Tuning a minibinder against a thioredoxin domain-containing protein

The surface this binder covers is made largely of loops, with exposed backbone and nonpolar side chains in the middle and several charged residues around the rim. It belongs to a thioredoxin domain-containing protein from Alphaproteobacteria, and the sequence here may be just one domain. All structures and outcomes below are model predictions, untested by experiment.

Target: MNSYRFDYGFFRRLFVLAAILAFVMPATNANAQLLHDVKAKPAAKNFELPDLDGKNVKLSDFSGKVVVVNFWATWCPPCRKEIPSMQRAWNILKEKDVMMLAVHVGGTEDKVWTFLTDFGVEFPVLMDKSSKVSRAWPLVGLPVTFIVDPKGRIALRAIGGREWDDPKLIDQILALRE

Starting binder, 71 residues: MEYDEEYEEDLESAFSEALERMIEEKNFTEESLKKYAEENGMTLYEAKLYFGSLLYEYVDEILEEIEKEKQ

Predicted starting complex, target first:
Amino acid sequence: MNSYRFDYGFFRRLFVLAAILAFVMPATNANAQLLHDVKAKPAAKNFELPDLDGKNVKLSDFSGKVVVVNFWATWCPPCRKEIPSMQRAWNILKEKDVMMLAVHVGGTEDKVWTFLTDFGVEFPVLMDKSSKVSRAWPLVGLPVTFIVDPKGRIALRAIGGREWDDPKLIDQILALRE
Amino acid sequence: MEYDEEYEEDLESAFSEALERMIEEKNFTEESLKKYAEENGMTLYEAKLYFGSLLYEYVDEILEEIEKEKQ
């Protein structure tokens, strides 16, 4: 059945949004690019997941470090859009005692490996093939990124994509180091 | 300010508004999720997250609108 809800109001909003985007693009980047405090700073739920080489990696192995825990999937367009800046952020953060763990929701190693080769990804990618870890974390959609502090608590969160090498964002992550 | 209560209130409002827009514009239903999952070789959970990703885009747009109104 054709339940499309097209009306002229929708098209007028598109014209207004297009004009605003063209005029205020820097403002949208600045406002949408920050990490936000998590009120309770709950303990991050531990996990043990294989990387693409089959080596098991535990979140608890990185106690004492800040850990960027990103949930993503190859079928997620905004996830794909942020990958280049995540790689640039990794090049900075790996030199500053910060770990990045990109948890892929579902899928297979071969499909993820093929995809990552095209992007030149060097940060650690872990396979959550059964989605058990993803289900245990508070996700509504993708991407969602949690910044885990050295005590293993979720301190900061980003819902949706980011420009990860933005200096303000990097500074927020680095400020959590002990 | 390490915790931003105003942001959290705005976020809750944005999610409510975003869900309304998504239901109306994307025909977001349990049936459409199941159909999408089958057509794309996804589990139902993966399809739910995909639609959640679309929801996040509406949330971002609404938060930008709210922020502009404060300026």

The binder initially lays its third helix across the target's Trp75 and the loop from Leu139 to Leu142, while its N-terminal end reaches His36, Asp37, Lys39 and Arg157. Each trial mutates the template, meaning the best design so far.

In trial 1, the Y3E variant is predicted to engage the target far less strongly than the template. The binder's Tyr3, in the opening loop, rests against the target's Lys39 and hydrogen-bonds to Asp37 through a backbone interaction. Glu3 keeps no steady contact, and the binder shifts. Although glutamate might seem a good partner for lysine, it lacks the ring's broad surface and may be repelled by Asp37.

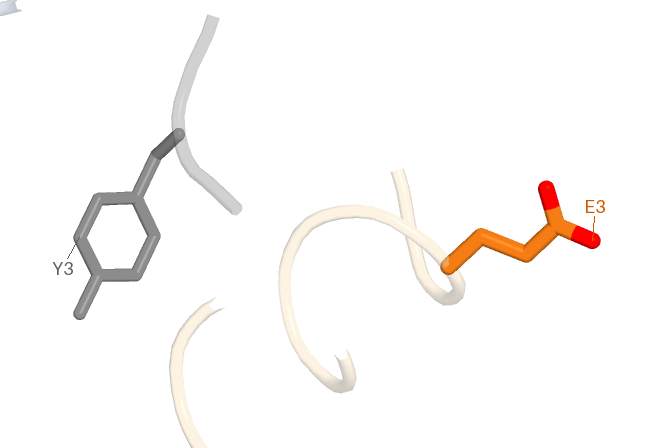
Y3E, with the old side chain gray and the new one orange; target residues, blue in these close-ups, are too distant to appear here. In every panel, a dashed line is a polar contact in that particular model; the text counts only contacts that most of the models share.

In trial 2, the modelled L54Q variant binds about as favorably as the template. Neither leucine nor glutamine at this third-helix position keeps steady contact with the target, which probably explains the tolerance despite a shift in placement. The mutation is not kept.

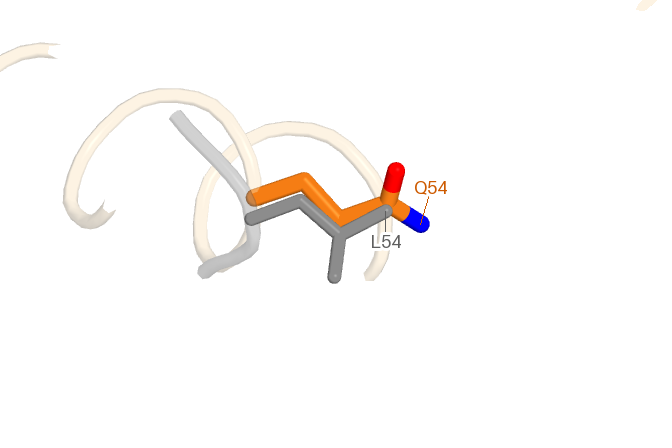
L54Q, with no target residue near enough to draw.

For trial 3, L49Y+Y56Q, the predicted takeaway is that binding deteriorates sharply. In the template's third helix, Leu49 nestles among the target's Val105, Leu139, Gly141 and Leu142. The binder's Tyr56 hydrogen-bonds to the backbone of Val140 and Gly141 and lies against them, Leu142, Val144 and Ile159. The variant cannot be placed with confidence. Crowding at 49 and loss of the ring at 56 are both plausible causes, which this trial cannot separate.

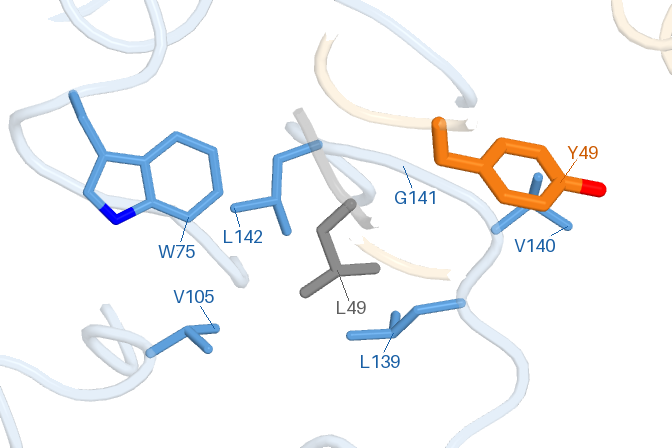
L49Y, overlaid on the template complex, with target Trp75, Val105 and Leu139 to Leu142.

In trial 4, one would expect the L49F variant to bind much more weakly than the template. Again no reliable arrangement emerges. Phenylalanine is as hydrophobic as the binder's Leu49, so the likely problem is fitting a rigid ring into the space between the target's Val105 and Leu142.

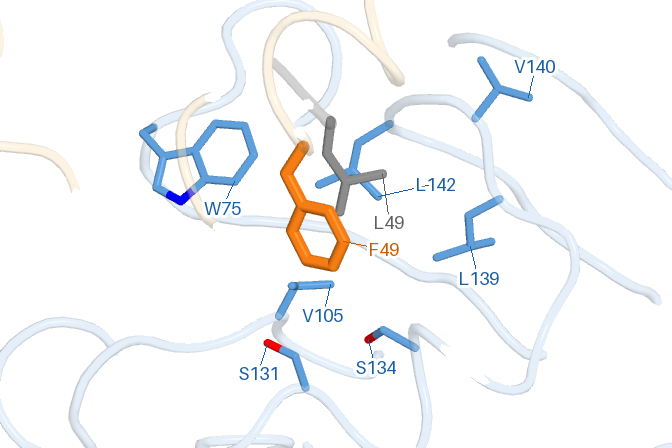
L49F, overlaid on the template complex, near target Trp75, Val105, Leu139 and Leu142.

In trial 5, adding Y7Q should make predicted binding much weaker. Tyr7, in the binder's first helix, leans on the target's His36, whereas Gln7 has no steady partner. The binder moves and its Leu49 loses the target's Val105. New contacts, including a salt bridge from binder Glu12 to target Arg157, apparently do not compensate.

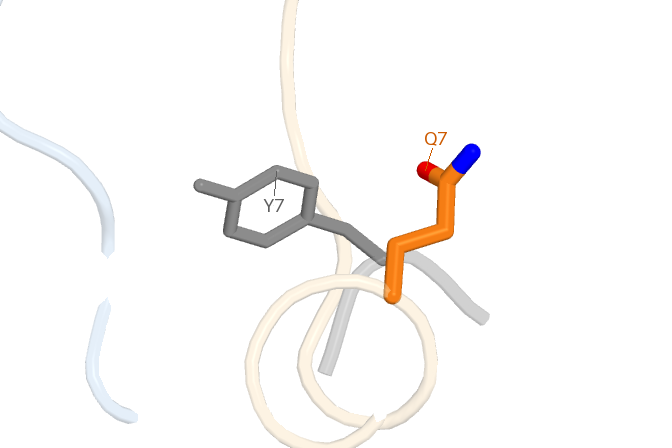
Y7Q, with no target residue within drawing range.

In trial 6, the Y7N variant is computed to engage the target less strongly than the template. Asparagine also gives up the target's His36, and the shifted binder brings its Leu19 against the target's Phe11. The penalty is smaller than with glutamine, but both results suggest that an amide cannot replace ring-to-ring contact.

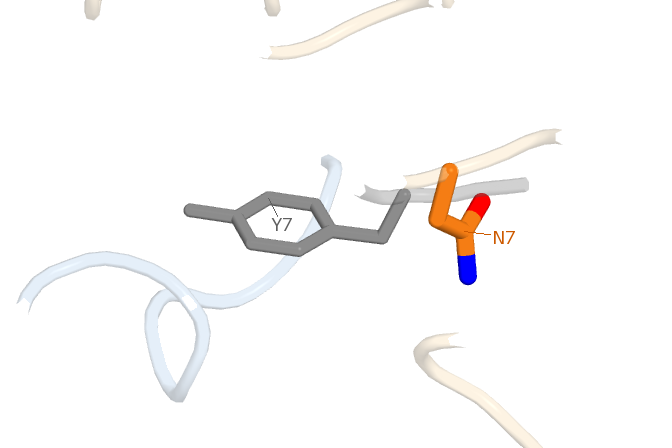
L-shaped

In trial 7, the modelled L55E variant binds less favorably than the template. Leu55, in the binder's third helix, only grazes the target's Val140, and Glu55 loses that contact as the binder shifts. So light a contact hardly explains the drop, though a charge beside a nonpolar patch may be costly.

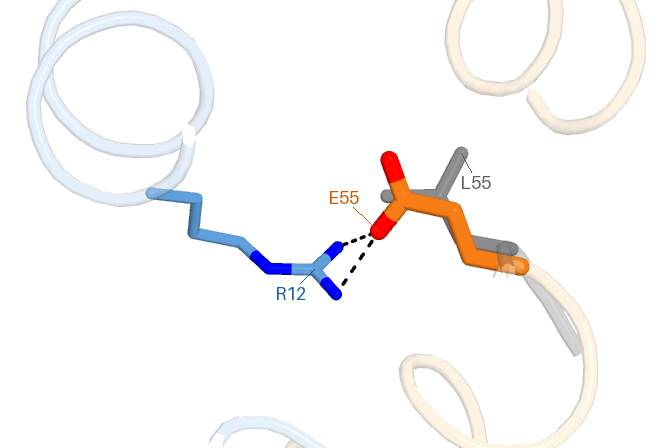
L55E, with target Arg12.

For trial 8, L49I, the prediction is that binding deteriorates. The binder's Ile49 keeps the target's Gly141 and Leu142 but trades Val105 and Leu139 for Trp75 and Val140, while binder Glu46 slips off Trp75. Isoleucine matches leucine in size but branches nearer the backbone. Taken with the aromatic variants, this suggests the site selects for leucine's shape.

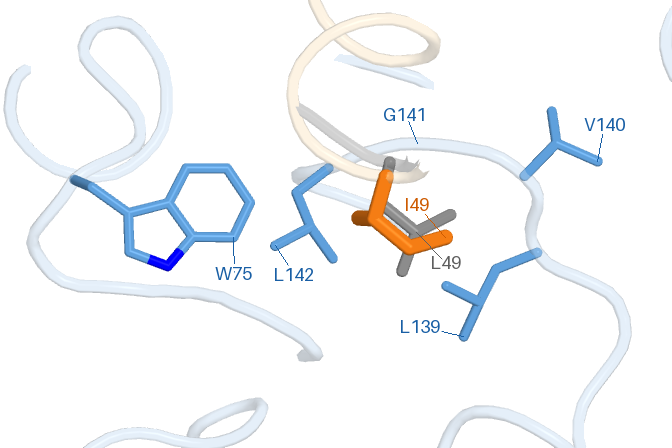
L49I, with target Trp75 and Leu139 to Leu142.

In trial 9, one would expect the Y56P variant to bind far more weakly than the template. No dependable complex is found. Proline cannot reproduce the hydrogen bonds from binder Tyr56 to the target's Val140 and Gly141, and it probably also distorts the third helix.

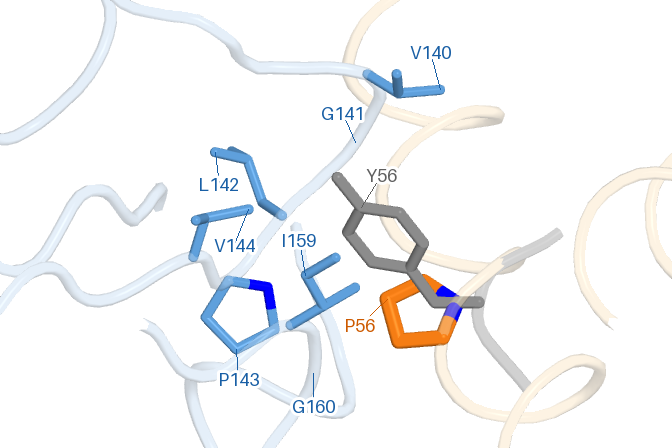
Y56P, overlaid on the template complex, with target Val140 to Val144, Ile159 and Gly160.

In trial 10, adding Y56N is expected to make binding weaker. Asparagine can form hydrogen bonds, yet the binder's Asn56 merely brushes the target's Val140, Gly141 and Ile159 in a shifted complex. It seems too short to do tyrosine's double job of reaching backbone and covering nonpolar surface.

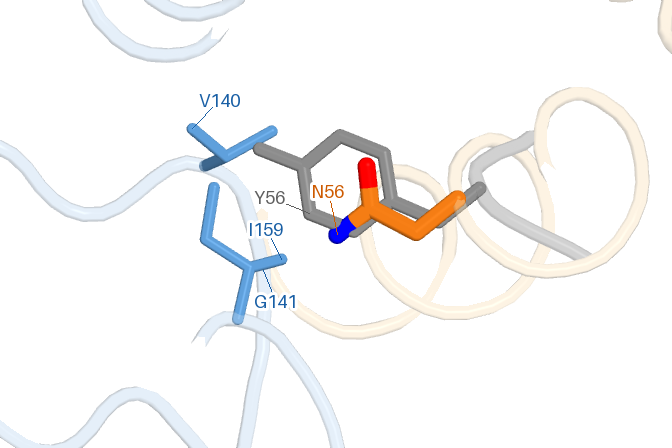
Y56N, with target Val140, Gly141 and Ile159.

In trial 11, the Y7R variant is predicted to engage the target less strongly than the template. The binder's Arg7 meets the target's Pro26 instead of His36, and as the binder moves, its Tyr56 loses the hydrogen bond to Val140. A long, charged side chain appears no better able than the amides to hold His36.

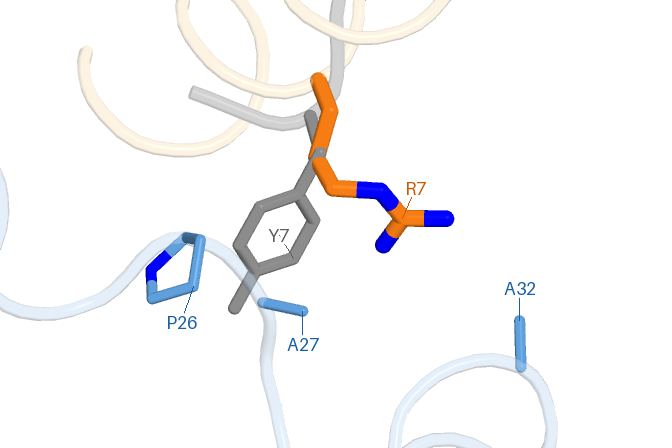
Y7R, with target Pro26, Ala27 and Ala32.

In trial 12, the modelled D60L variant binds more favorably than the template. Asp60, further along the binder's third helix, has no steady contact, while Leu60 lightly meets the target's Gln33, Ile159 and Gly160. The binder shifts, its Tyr45 gaining a hydrogen bond to the backbone of Arg135 and its Tyr56 losing Val144. Replacing a charge with a nonpolar group beside Ile159 plausibly helps. This variant becomes the template.

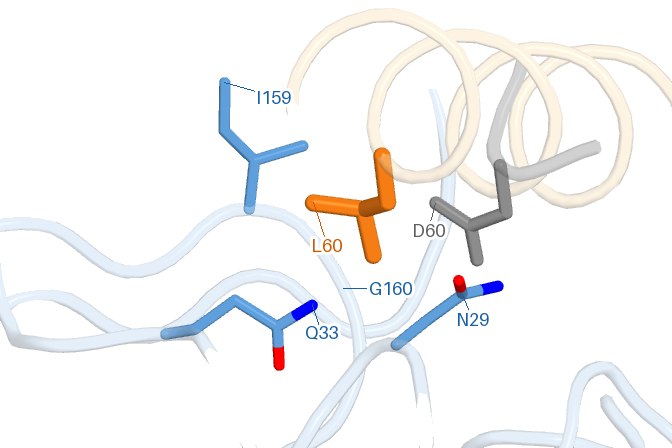
D60L, with target Asn29, Gln33, Ile159 and Gly160.

For trial 13, Y50V, the computed takeaway is that binding deteriorates greatly. Both Tyr50 and Val50, in the binder's third helix, touch the target's Trp75, but the variant docks differently. Touching is evidently not enough, and the broad ring may be needed to set the helix's position.

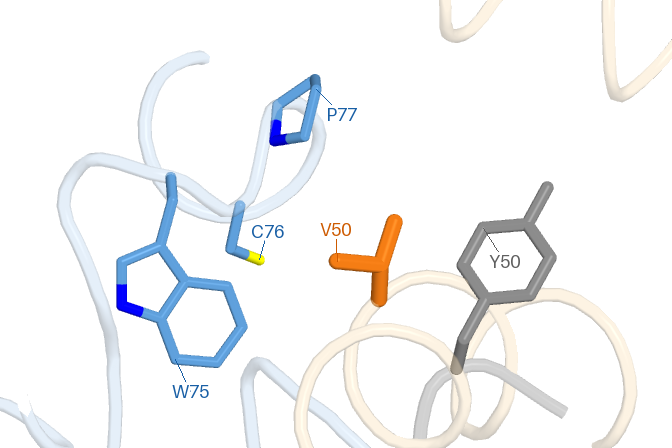
Y50V, with target Trp75, Cys76 and Pro77.

In trial 14, one would expect the L33E+E57I variant to bind more tightly than the template. Position 33, in the binder's second helix, has no steady target contact before or after. In the third helix, Glu57 only skims the target's Pro78, whereas Ile57 settles against it, and binder Tyr56 regains Val144 as the complex adjusts. Isoleucine suits proline's nonpolar ring, but neither mutation is tested alone, so the credit stays with the pair. Both join the template.

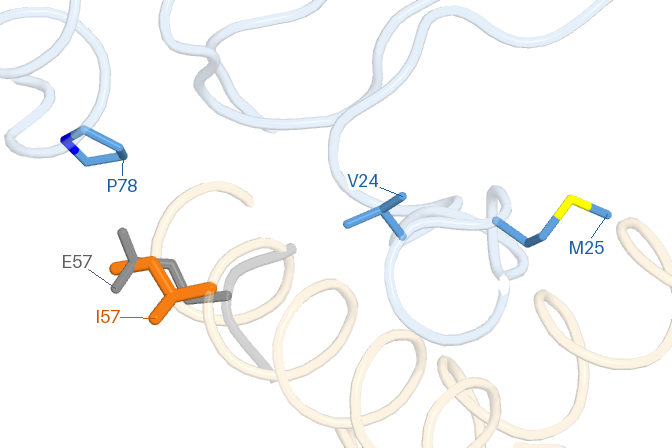
E57I, with target Val24, Met25 and Pro78.

In trial 15, adding Y50F+S53A should make predicted binding much weaker. The template's Tyr50 lies against the target's Trp75 and Pro77, and its Ser53 hydrogen-bonds to the backbone of Leu142. Each mutation removes just a hydroxyl, yet the variant finds no trustworthy placement. The serine's lost hydrogen bond is a tempting explanation, but either change or both could be responsible.

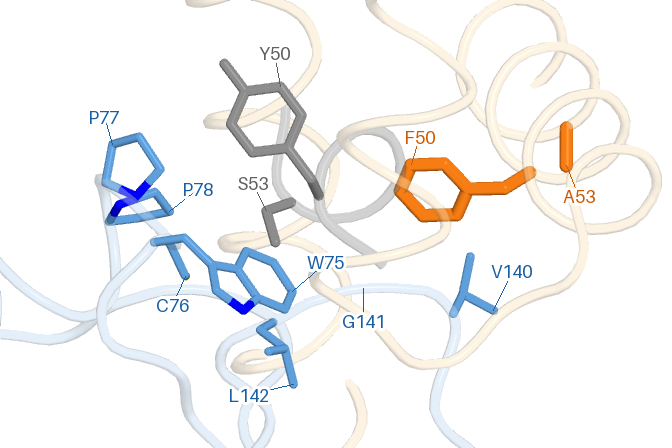
Y50F+S53A, overlaid on the template complex, with target Trp75 to Pro78 and Val140 to Leu142.

In trial 16, the F15L variant is predicted to engage the target less strongly than the template. Phe15, in the binder's first helix, now rests on the target's Ile159, while Leu15 meets Ile20 instead. The smaller side chain may be unable to reach Ile159.

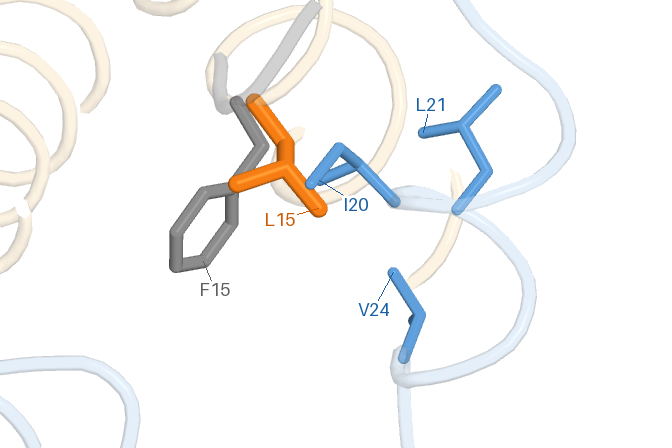
F15L, with target Ile20, Leu21 and Val24.

In trial 17, the modelled L19R variant binds more favorably than the template. Neither residue at this first-helix position has a steady target contact, so the contacts do not explain the gain. The mutation is kept.

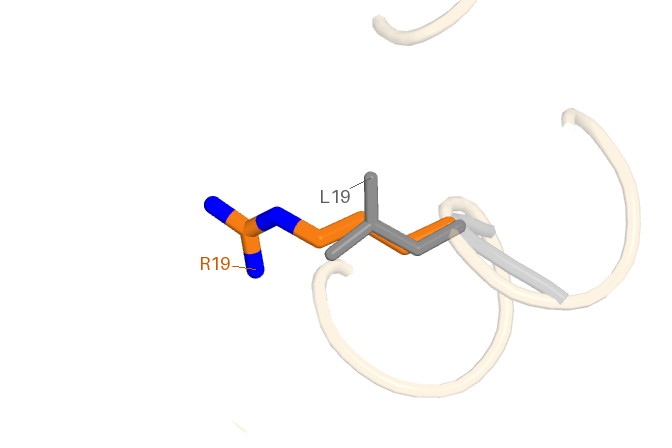
L19R, with no target residue close enough to show.

The best design overall carries L19R+L33E+E57I+D60L and is predicted to bind far better than the start, with a confidently modelled interface.

Final binder: MEYDEEYEEDLESAFSEARERMIEEKNFTEESEKKYAEENGMTLYEAKLYFGSLLYIYVLEILEEIEKEKQ

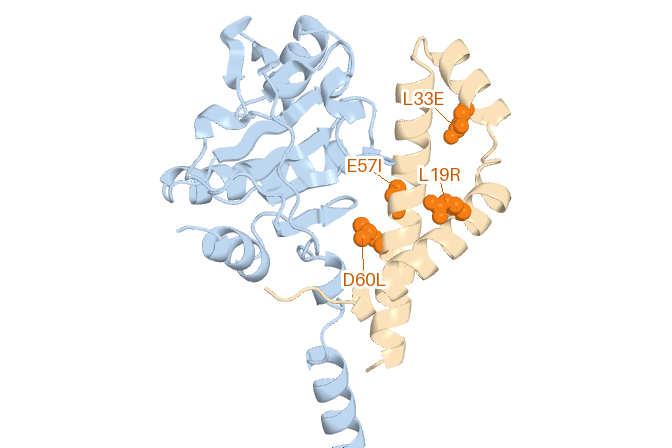
The final complex, with the target pale blue, the binder pale orange and the side chains that differ from the start as orange spheres.

The predictions favor a third helix fitted closely to the target's central loops. That means leucine at binder position 49 against Val105, Leu139 and Leu142, tyrosine at 50 against Trp75, and tyrosine at 56 bonding to the backbone of Val140 and Gly141. Ser53 adds a hydrogen bond to Leu142, though it is changed only alongside Tyr50, and the untested Tyr45 bonds to the backbone of Ser134 and Arg135.

Around this core, the models prefer aromatic rings at binder positions 3, 7 and 15, facing the target's Lys39, His36 and Ile159. They favor leucine at 60 beside Gly160 and, with less direct evidence, isoleucine at 57 on Pro78. Arg19 is favored for reasons the contacts do not reveal. They argue against rings or early branching at 49, proline or a short polar group at 56, smaller side chains at 15 and 50, glutamate at 3 or 55, and amides or arginine at 7.